Target, an ATP-dependent Zn protease from Pseudomonadaceae: MPATLKTLFLPAAIALATALPLTANADSPRNLGWIEQGVIEPADMTVKFKLDTGALTSSMHAEDIERFERDGEQWVRFKVALEDLKSESLISKTFERPLERDLSVRGAGGSEERPVVRMDVCIAGERLNEEFSLRDRSNMHYPVLLGRRTLDQLGNVDSSRTYTTTPDCASNNA

Starting minibinder, 65 residues: PPKPLTEDEERQLGPIDAQLQAQYDRMMAALKEAGASDAGLEEFNRMMNDTIEMMLLAYGELIRQ

The predicted pose of the binder on its target:
Amino acid sequence: MPATLKTLFLPAAIALATALPLTANADSPRNLGWIEQGVIEPADMTVKFKLDTGALTSSMHAEDIERFERDGEQWVRFKVALEDLKSESLISKTFERPLERDLSVRGAGGSEERPVVRMDVCIAGERLNEEFSLRDRSNMHYPVLLGRRTLDQLGNVDSSRTYTTTPDCASNNA
Amino acid sequence: PPKPLTEDEERQLGPIDAQLQAQYDRMMAALKEAGASDAGLEEFNRMMNDTIEMMLLAYGELIRQ
């Protein structure tokens, strides 16, 4: 007879075990705030990054986004124009990068195609070359979102903290 | 242009952003169980992320009042 299986005891025991502060014997992943400062390289501009655990692919503000062909391959030309938090000046740079793929996004106004490119960024002392979907984010508060693909390399996100790091990436590998 | 969030507002909104993300994760799991394709789920996830960002700005306005 299948009485109440006490399945509650199994999930609760598992949840309690995962709630224990089990730290590794070595360096643990960093605990980062849900907002951190980061550098968009090669634009050399410091901006706010949202560490967005809900997004899979990172996103970066861009304007004047144009697809073009170079040597039989698809490329993207785009402008990044943002206020640099260090100098408090507008910095504007135009980039040309290979198109990695297009992402389709459905919203209230219909379907939108967002190009994905690779960009170098510095956050939490880590220099990263990651995929970013490009869109005009001028109506949004955060010019850069880091998605789970990038966050898996950085550490955990603590939603109760902000601005816990300084984006200082010495050029020891470039 | 929308008024920027202050640092105090960012600290207050972090738990709300975490709650929104968790709720959408549950919705995504339910849609997958209901038979949504992987491609459809990814497209919906991108729309969801845009929605969450817009909601954070709206919540910032609510807590200023």
């Amino acid at each position: 007879m299948p009485a109440t299986l006490k399945t509650l005891f199994l999930p609760a025991a598992i949840a309690l075990a995962t709630a224990l502060p089990l730290t590794a014997n070595a360096d643990s992943p960093r605990n980062l705030g849900w907002i951190e400062q980061g550098v968009i390289e090669p634009a050399d501009m410091t901006v706010k990054f949202k560490l967005d655990t809900g997004a899979l692919t990172s996103s970066m503000h861009a304007e004047d986004i144009e697809r073009f062909e170079r040597d039989g391959e698809q490329w993207v030309r785009f402008k990044v124009a943002l206020e640099d938090l260090k100098s408090e000046s507008l910095i504007s740079k135009t980039f040309e990068r290979p198109l990695e793929r297009d992402l389709s996004v459905r919203g209230a106004g219909g379907s939108e195609e967002r190009p994905v490119v690779r960009m170098d960024v510095c956050i939490a002392g880590e220099r990263l070359n990651e995929e970013f979907s490009l869109r005009d984010r001028s109506n949004m508060h955060y010019p850069v979102l880091l998605g789970r693909r990038t966050l898996d390399q950085l550490g955990n996100v603590d939603s109760s903290r902000t601005y816990t790091t300084t984006p200082d990436c010495a050029s020891n590998n470039a | 242009p929308p008024k920027p969030l202050t640092e105090d507002e960012e600290r207050q909104l972090g738990p709300i952003d975490a709650q929104l993300q968790a709720q959408y994760d549950r919705m995504m799991a339910a849609l997958k169980e209901a038979g949504a394709s992987d491609a459809g789920l990814e497209e919906f996830n991108r729309m969801m992320n845009d929605t969450i960002e817009m909601m954070l700005l709206a919540y910032g306005e609510l807590i200023r009042q």

The site spans target strands and loops, mixing charged residues (K48, K50, D52, R114, R135, R137) with nonpolar ones (W34, L103, M140). The binder covers it with two helices. All structures and binding effects here are evaluated in silico, not measured.

Q: What does E43->W, in binder helix 2, do to the starting design?

A: It is expected to hurt. Glutamate hydrogen-bonds to target S104 and forms a salt bridge with R106. Tryptophan rests against V105 and R106 and bonds to the R106 backbone, which apparently does not repay the lost interactions.

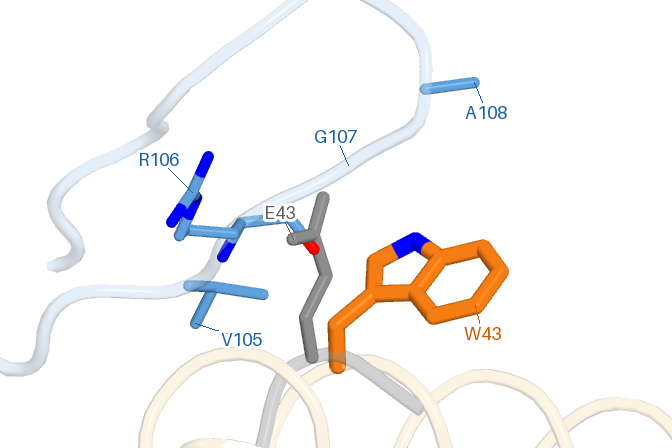
E43->W beside target V105, R106, G107 and A108, with the old side chain gray, the new one orange and target residues blue. Throughout, dashed lines are the polar contacts of just the one model drawn; a bond that most other predictions lack is treated as absent in the text.

Q: How does G14->F, in helix 1, fare?

A: It is predicted to be severely damaging. Glycine only grazes target W34 and S159, and with phenylalanine the binder cannot be placed reliably. The helix may pass too close to accept a side chain easily.

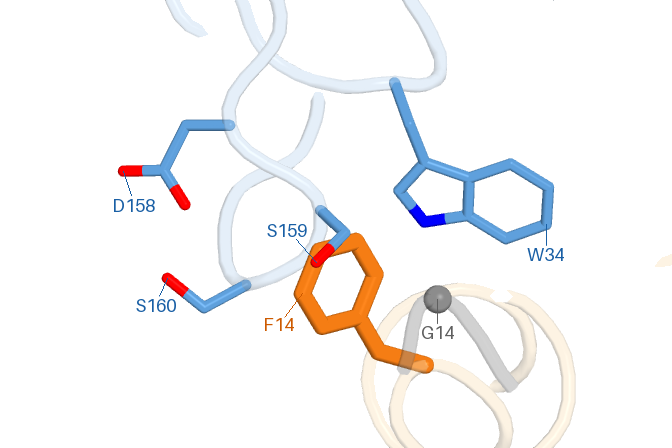
G14->F near target W34, D158, S159 and S160.

Q: What about the smaller replacement G14->S?

A: It too is expected to reduce affinity sharply, and no dependable binding geometry emerges. Since serine is small, bulk alone is an unlikely explanation.

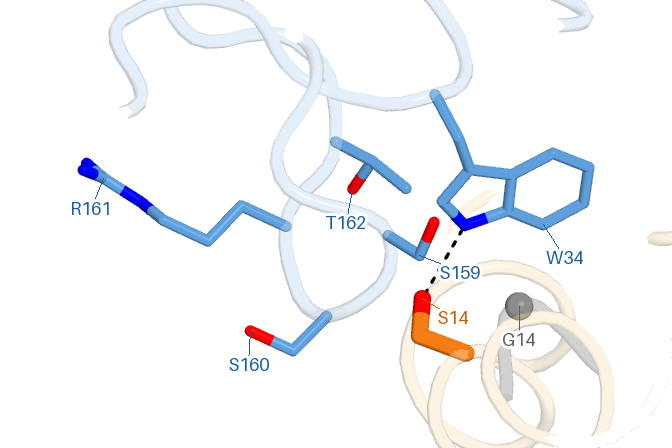
G14->S near target W34, S159 and T162.

Q: What follows from the charge reversal E43->K?

A: The variant underperforms in silico. Lysine still touches target S104 but loses the hydrogen bond to it and the salt bridge to R106. A positive charge probably suits that arginine's surroundings poorly.

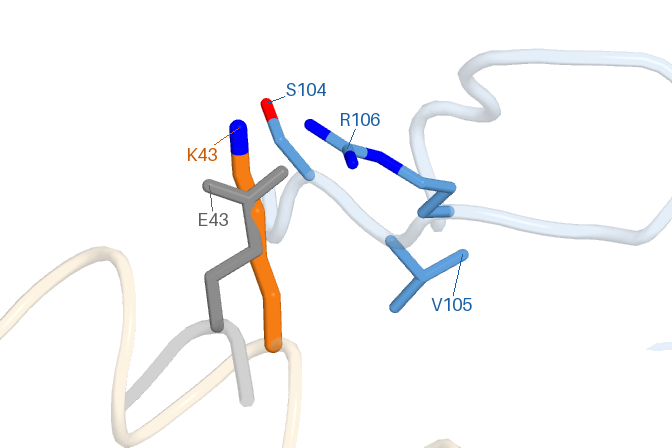
E43->K beside target S104, V105 and R106.

Q: How do G14->W/M48->H/N49->H fare together?

A: They give a poorer predicted binder. The new tryptophan lies against target W34, S159 and S160, while binder E10, L13 and D17 lose contacts with W34, a plausible cost. In helix 2, H49 adds a hydrogen bond to target D52, and position 48 still has no lasting contact. No single replacement can be blamed.

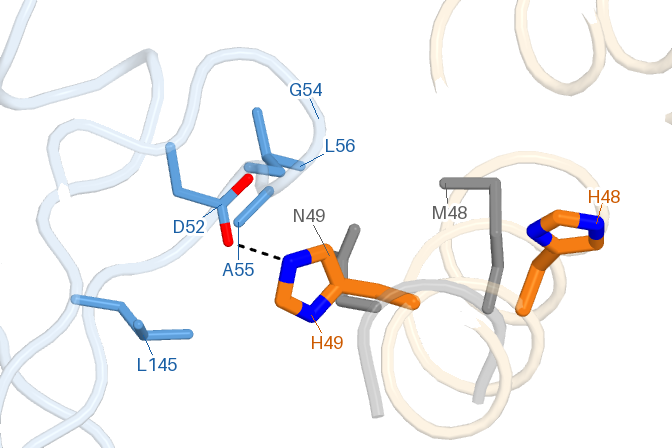
N49->H and M48->H, with target D52, G54 and A55.

Q: What does G14->R do alone?

A: It is expected to reduce affinity. Arginine gains a salt bridge to target D52 and a bond to the S159 backbone, but binder E10 and L13 again lose contacts with W34. Glycine may let the helix settle best. The start remains the running best.

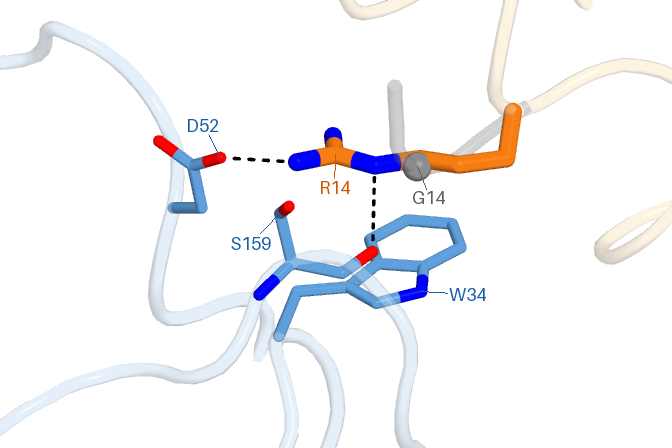
G14->R with target W34, D52 and S159.

Q: What is the effect of E43->Y/R46->S/N49->T, all in helix 2?

A: The set is expected to enhance affinity greatly and becomes the running best. Tyrosine gives up the target R106 salt bridge, spreads over L103, S104 and V105, and bonds to the E112 backbone. Serine vacates arginine's place on that patch and bonds through its backbone to target R114, while threonine keeps the A55 contact. Binder E42 also gains target T57 and R101. The round cannot apportion credit.

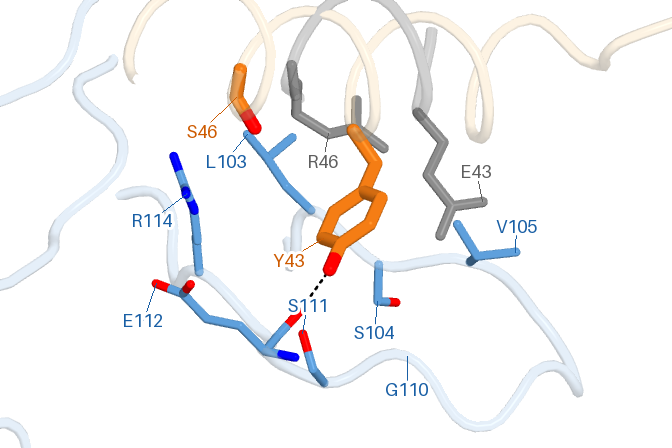
E43->Y and R46->S among target L103, S104, V105, E112 and R114.

Q: How does Y24->R, in helix 1, compare with that design?

A: It outperforms it in silico and is carried forward. Tyrosine has no lasting target contact, whereas arginine pairs with D52 and lies against G54. This charge pairing seems to outweigh the loss of binder Q21's hydrogen bonds and of D25's salt bridge to target R148.

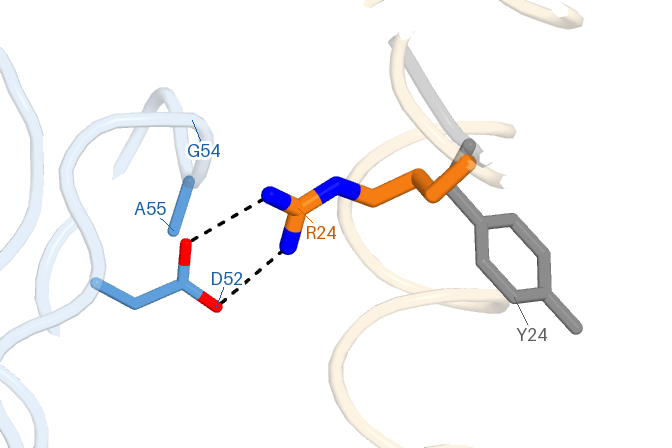
Y24->R beside target D52, G54 and A55.

Q: What happens when S46->R restores the original residue?

A: It is predicted to be tolerated, with no gain, so serine stays. Serine sits lightly by target L103 and R114. Arginine presses against R114, where repulsion between like charges may cancel the added contact.

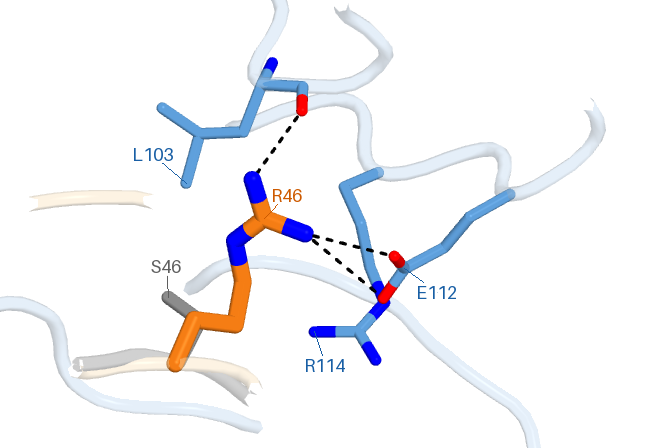
S46->R near target L103, E112 and R114.

Q: What comes of E10->Q/R11->Y/D17->L in helix 1?

A: The combination is expected to hurt badly, and no reliable complex is obtained. It removes the acids that pair with target K48 and K50, along with an arginine that only brushes T162. Losing both salt bridges may contribute, but the effects are not separated.

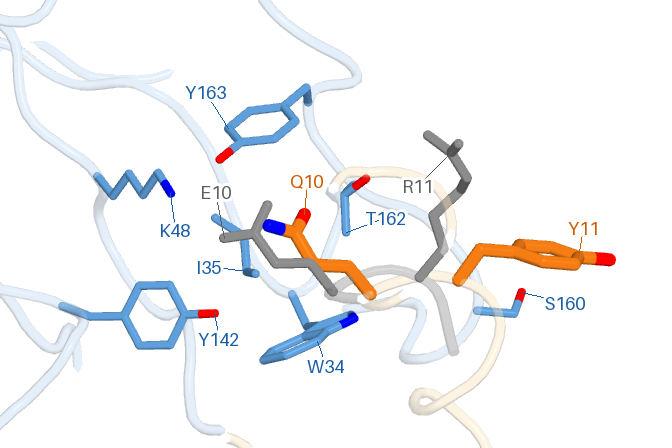
E10->Q and R11->Y with target K48, Y142, T162 and Y163.

Q: What does shortening a helix 2 acid, E53->D, do?

A: Predicted binding is about unchanged, and E53 stays. Aspartate keeps the salt bridges to target K50 and R137 and the M140 contact, though it no longer reaches L145. Charge seems to matter more than length here.

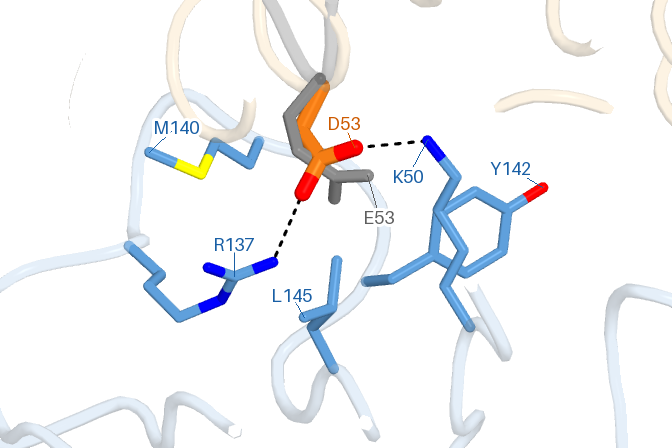
E53->D among target K50, R137, M140 and L145.

Q: How does R24->H/E42->T/N45->T fare?

A: It underperforms the running best in silico. Histidine loses the salt bridge to target D52. In helix 2, T42 loses the links to target T57 and R101, and T45 the bonds to the G54 and L56 backbone. Any of these polar losses could be responsible.

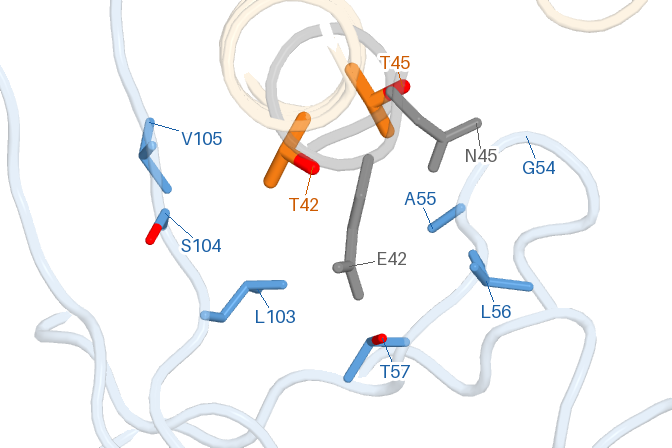
E42->T and N45->T near target G54, L56, T57 and L103.

Q: What about L5->P/E10->F/R11->K, in the opening loop and helix 1?

A: This set is predicted to be damaging. Proline keeps the contact with target H141, and lysine remains peripheral. Phenylalanine lies against target W34 and I35 but cannot reproduce glutamate's K48 salt bridge or its hydrogen bonds to H141, Y142 and Y163, a possible source of the decline.

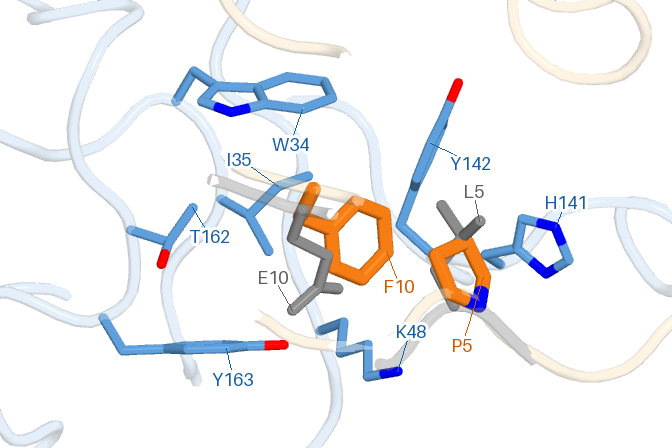
E10->F and L5->P with target W34, I35, K48 and H141.

Q: And E10->I/D17->F/M54->Q?

A: These are predicted to be tolerated, leaving the running best unchanged. Isoleucine meets target W34 and I35, phenylalanine covers W34, K50 and D52, and glutamine in helix 2 loosens the M140 contact. Both helix 1 salt bridges to lysines disappear, so nonpolar contact can apparently substitute in some combinations.

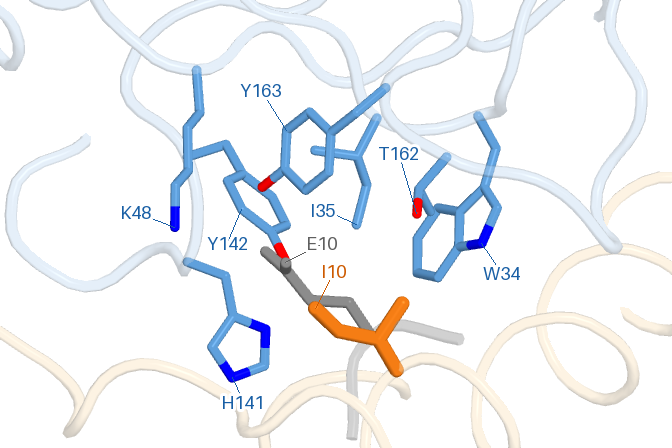
E10->I near target W34, I35, K48 and Y142.

Q: What does L57->V, late in helix 2, do?

A: It is expected to help and joins the running best. Both side chains contact target M140 and H141, so the local contacts do not explain the gain. Smaller valine may let the binder shift, as binder L5 gains a backbone bond to target K48, and binder D50 a salt bridge to R137.

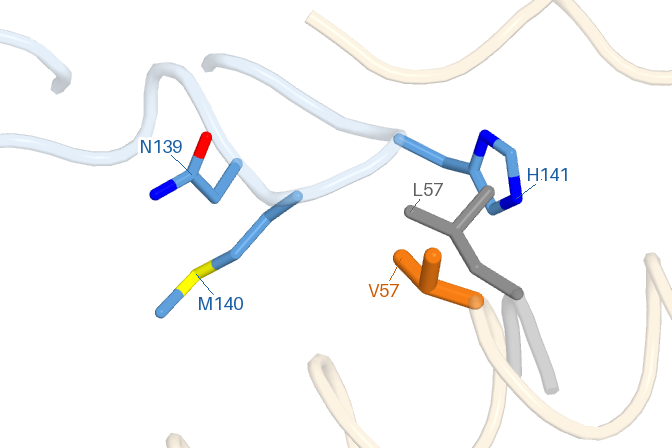
L57->V beside target N139, M140 and H141.

Q: How does K3->Q, in the opening loop, fare?

A: It is neutral in silico and is not kept. Either residue only skims target H141, so little seems to be at stake.

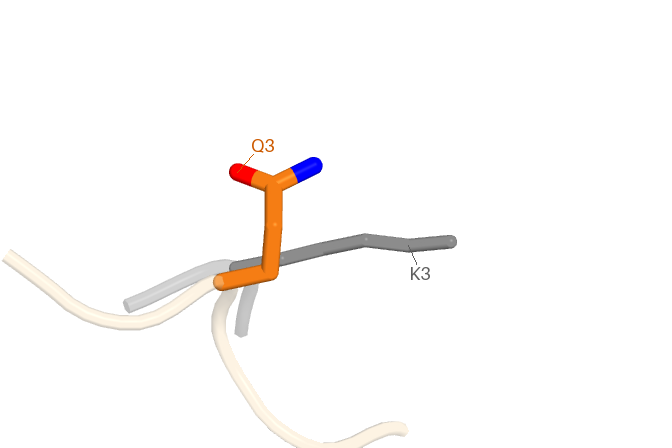
K3->Q, with no target residue near enough to draw.

Q: What happens when Y43->E restores the starting glutamate?

A: Predicted affinity barely moves, and tyrosine stays. Glutamate regains the salt bridge to target R106 while giving up L103, V105 and E112, apparently an even trade. Neutral reversions at 43 and 46 hint that T49 matters in the earlier triple replacement, but it is never tested alone.

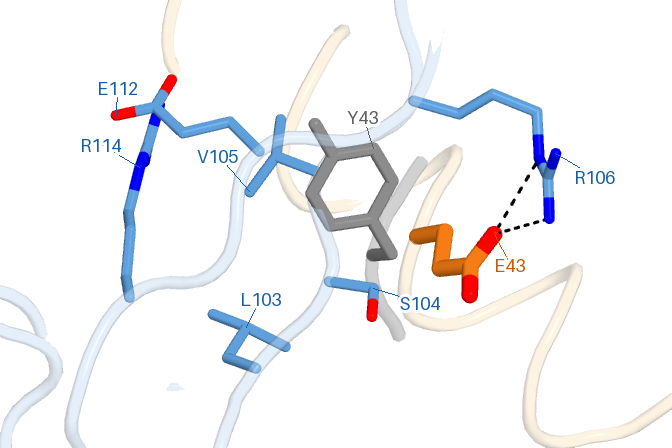
Y43->E among target L103, S104, V105, R106 and E112.

Q: What is the effect of Q21->R in helix 1?

A: It gives a comparable predicted binder and is not adopted. Arginine keeps the contact with target D52 and adds a hydrogen bond to S159, perhaps offset by losses elsewhere, such as binder S46's bond to target R114.

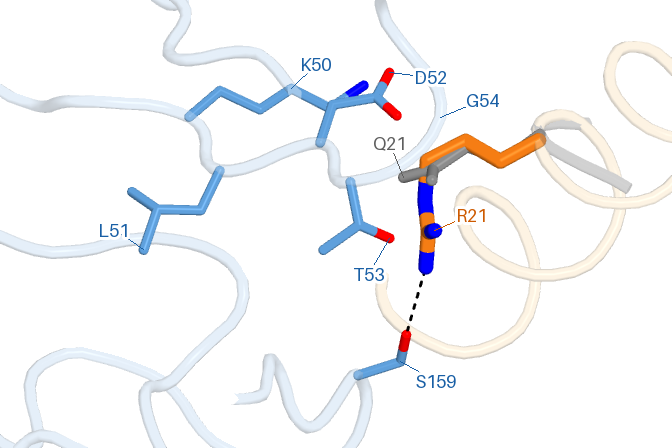
Q21->R near target K50, D52, G54 and S159.

The overall best design carries Y24->R/E43->Y/R46->S/N49->T/L57->V and is a far better predicted binder than the start, with a confidently modelled interface.

Final sequence: PPKPLTEDEERQLGPIDAQLQAQRDRMMAALKEAGASDAGLEYFNSMMTDTIEMMLVAYGELIRQ

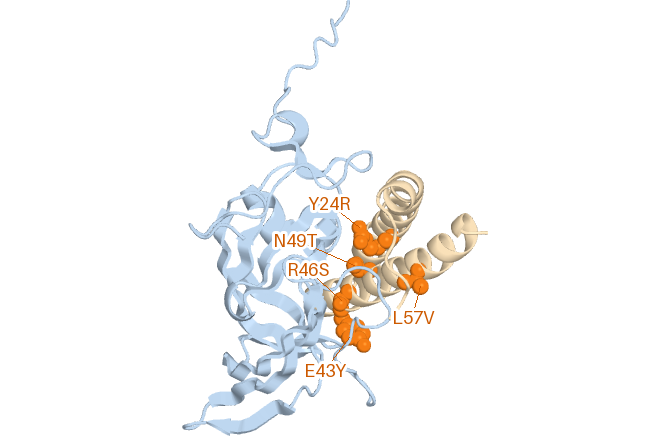
The final complex, with the target pale blue, the binder pale orange and side chains that differ from the start as orange spheres.

Against this target, the predictions favor binder acids facing its basic residues: E42 toward R101 and R149, D50 toward R114, R135 and R137, and either acid at 53 toward K50 and R137. Binder E10 and D17 pair with target K48 and K50, although isoleucine and phenylalanine are tolerated there together with Q54. Arginine is favored at binder position 24, opposite target D52.

Around these charges, the favored design uses N45 to bond to the target backbone, T49 against L145, and valine rather than leucine at 57 against M140 and H141. Binder position 43 accepts tyrosine or glutamate, and positions 3, 21 and 46 tolerate the alternatives tried.

The predictions argue for keeping glycine at binder position 14, beside target W34, and for avoiding tryptophan or lysine at 43. They also disfavor stripping the polar contacts of 24, 42 and 45 together, and the tested combinations that put glutamine or phenylalanine at 10.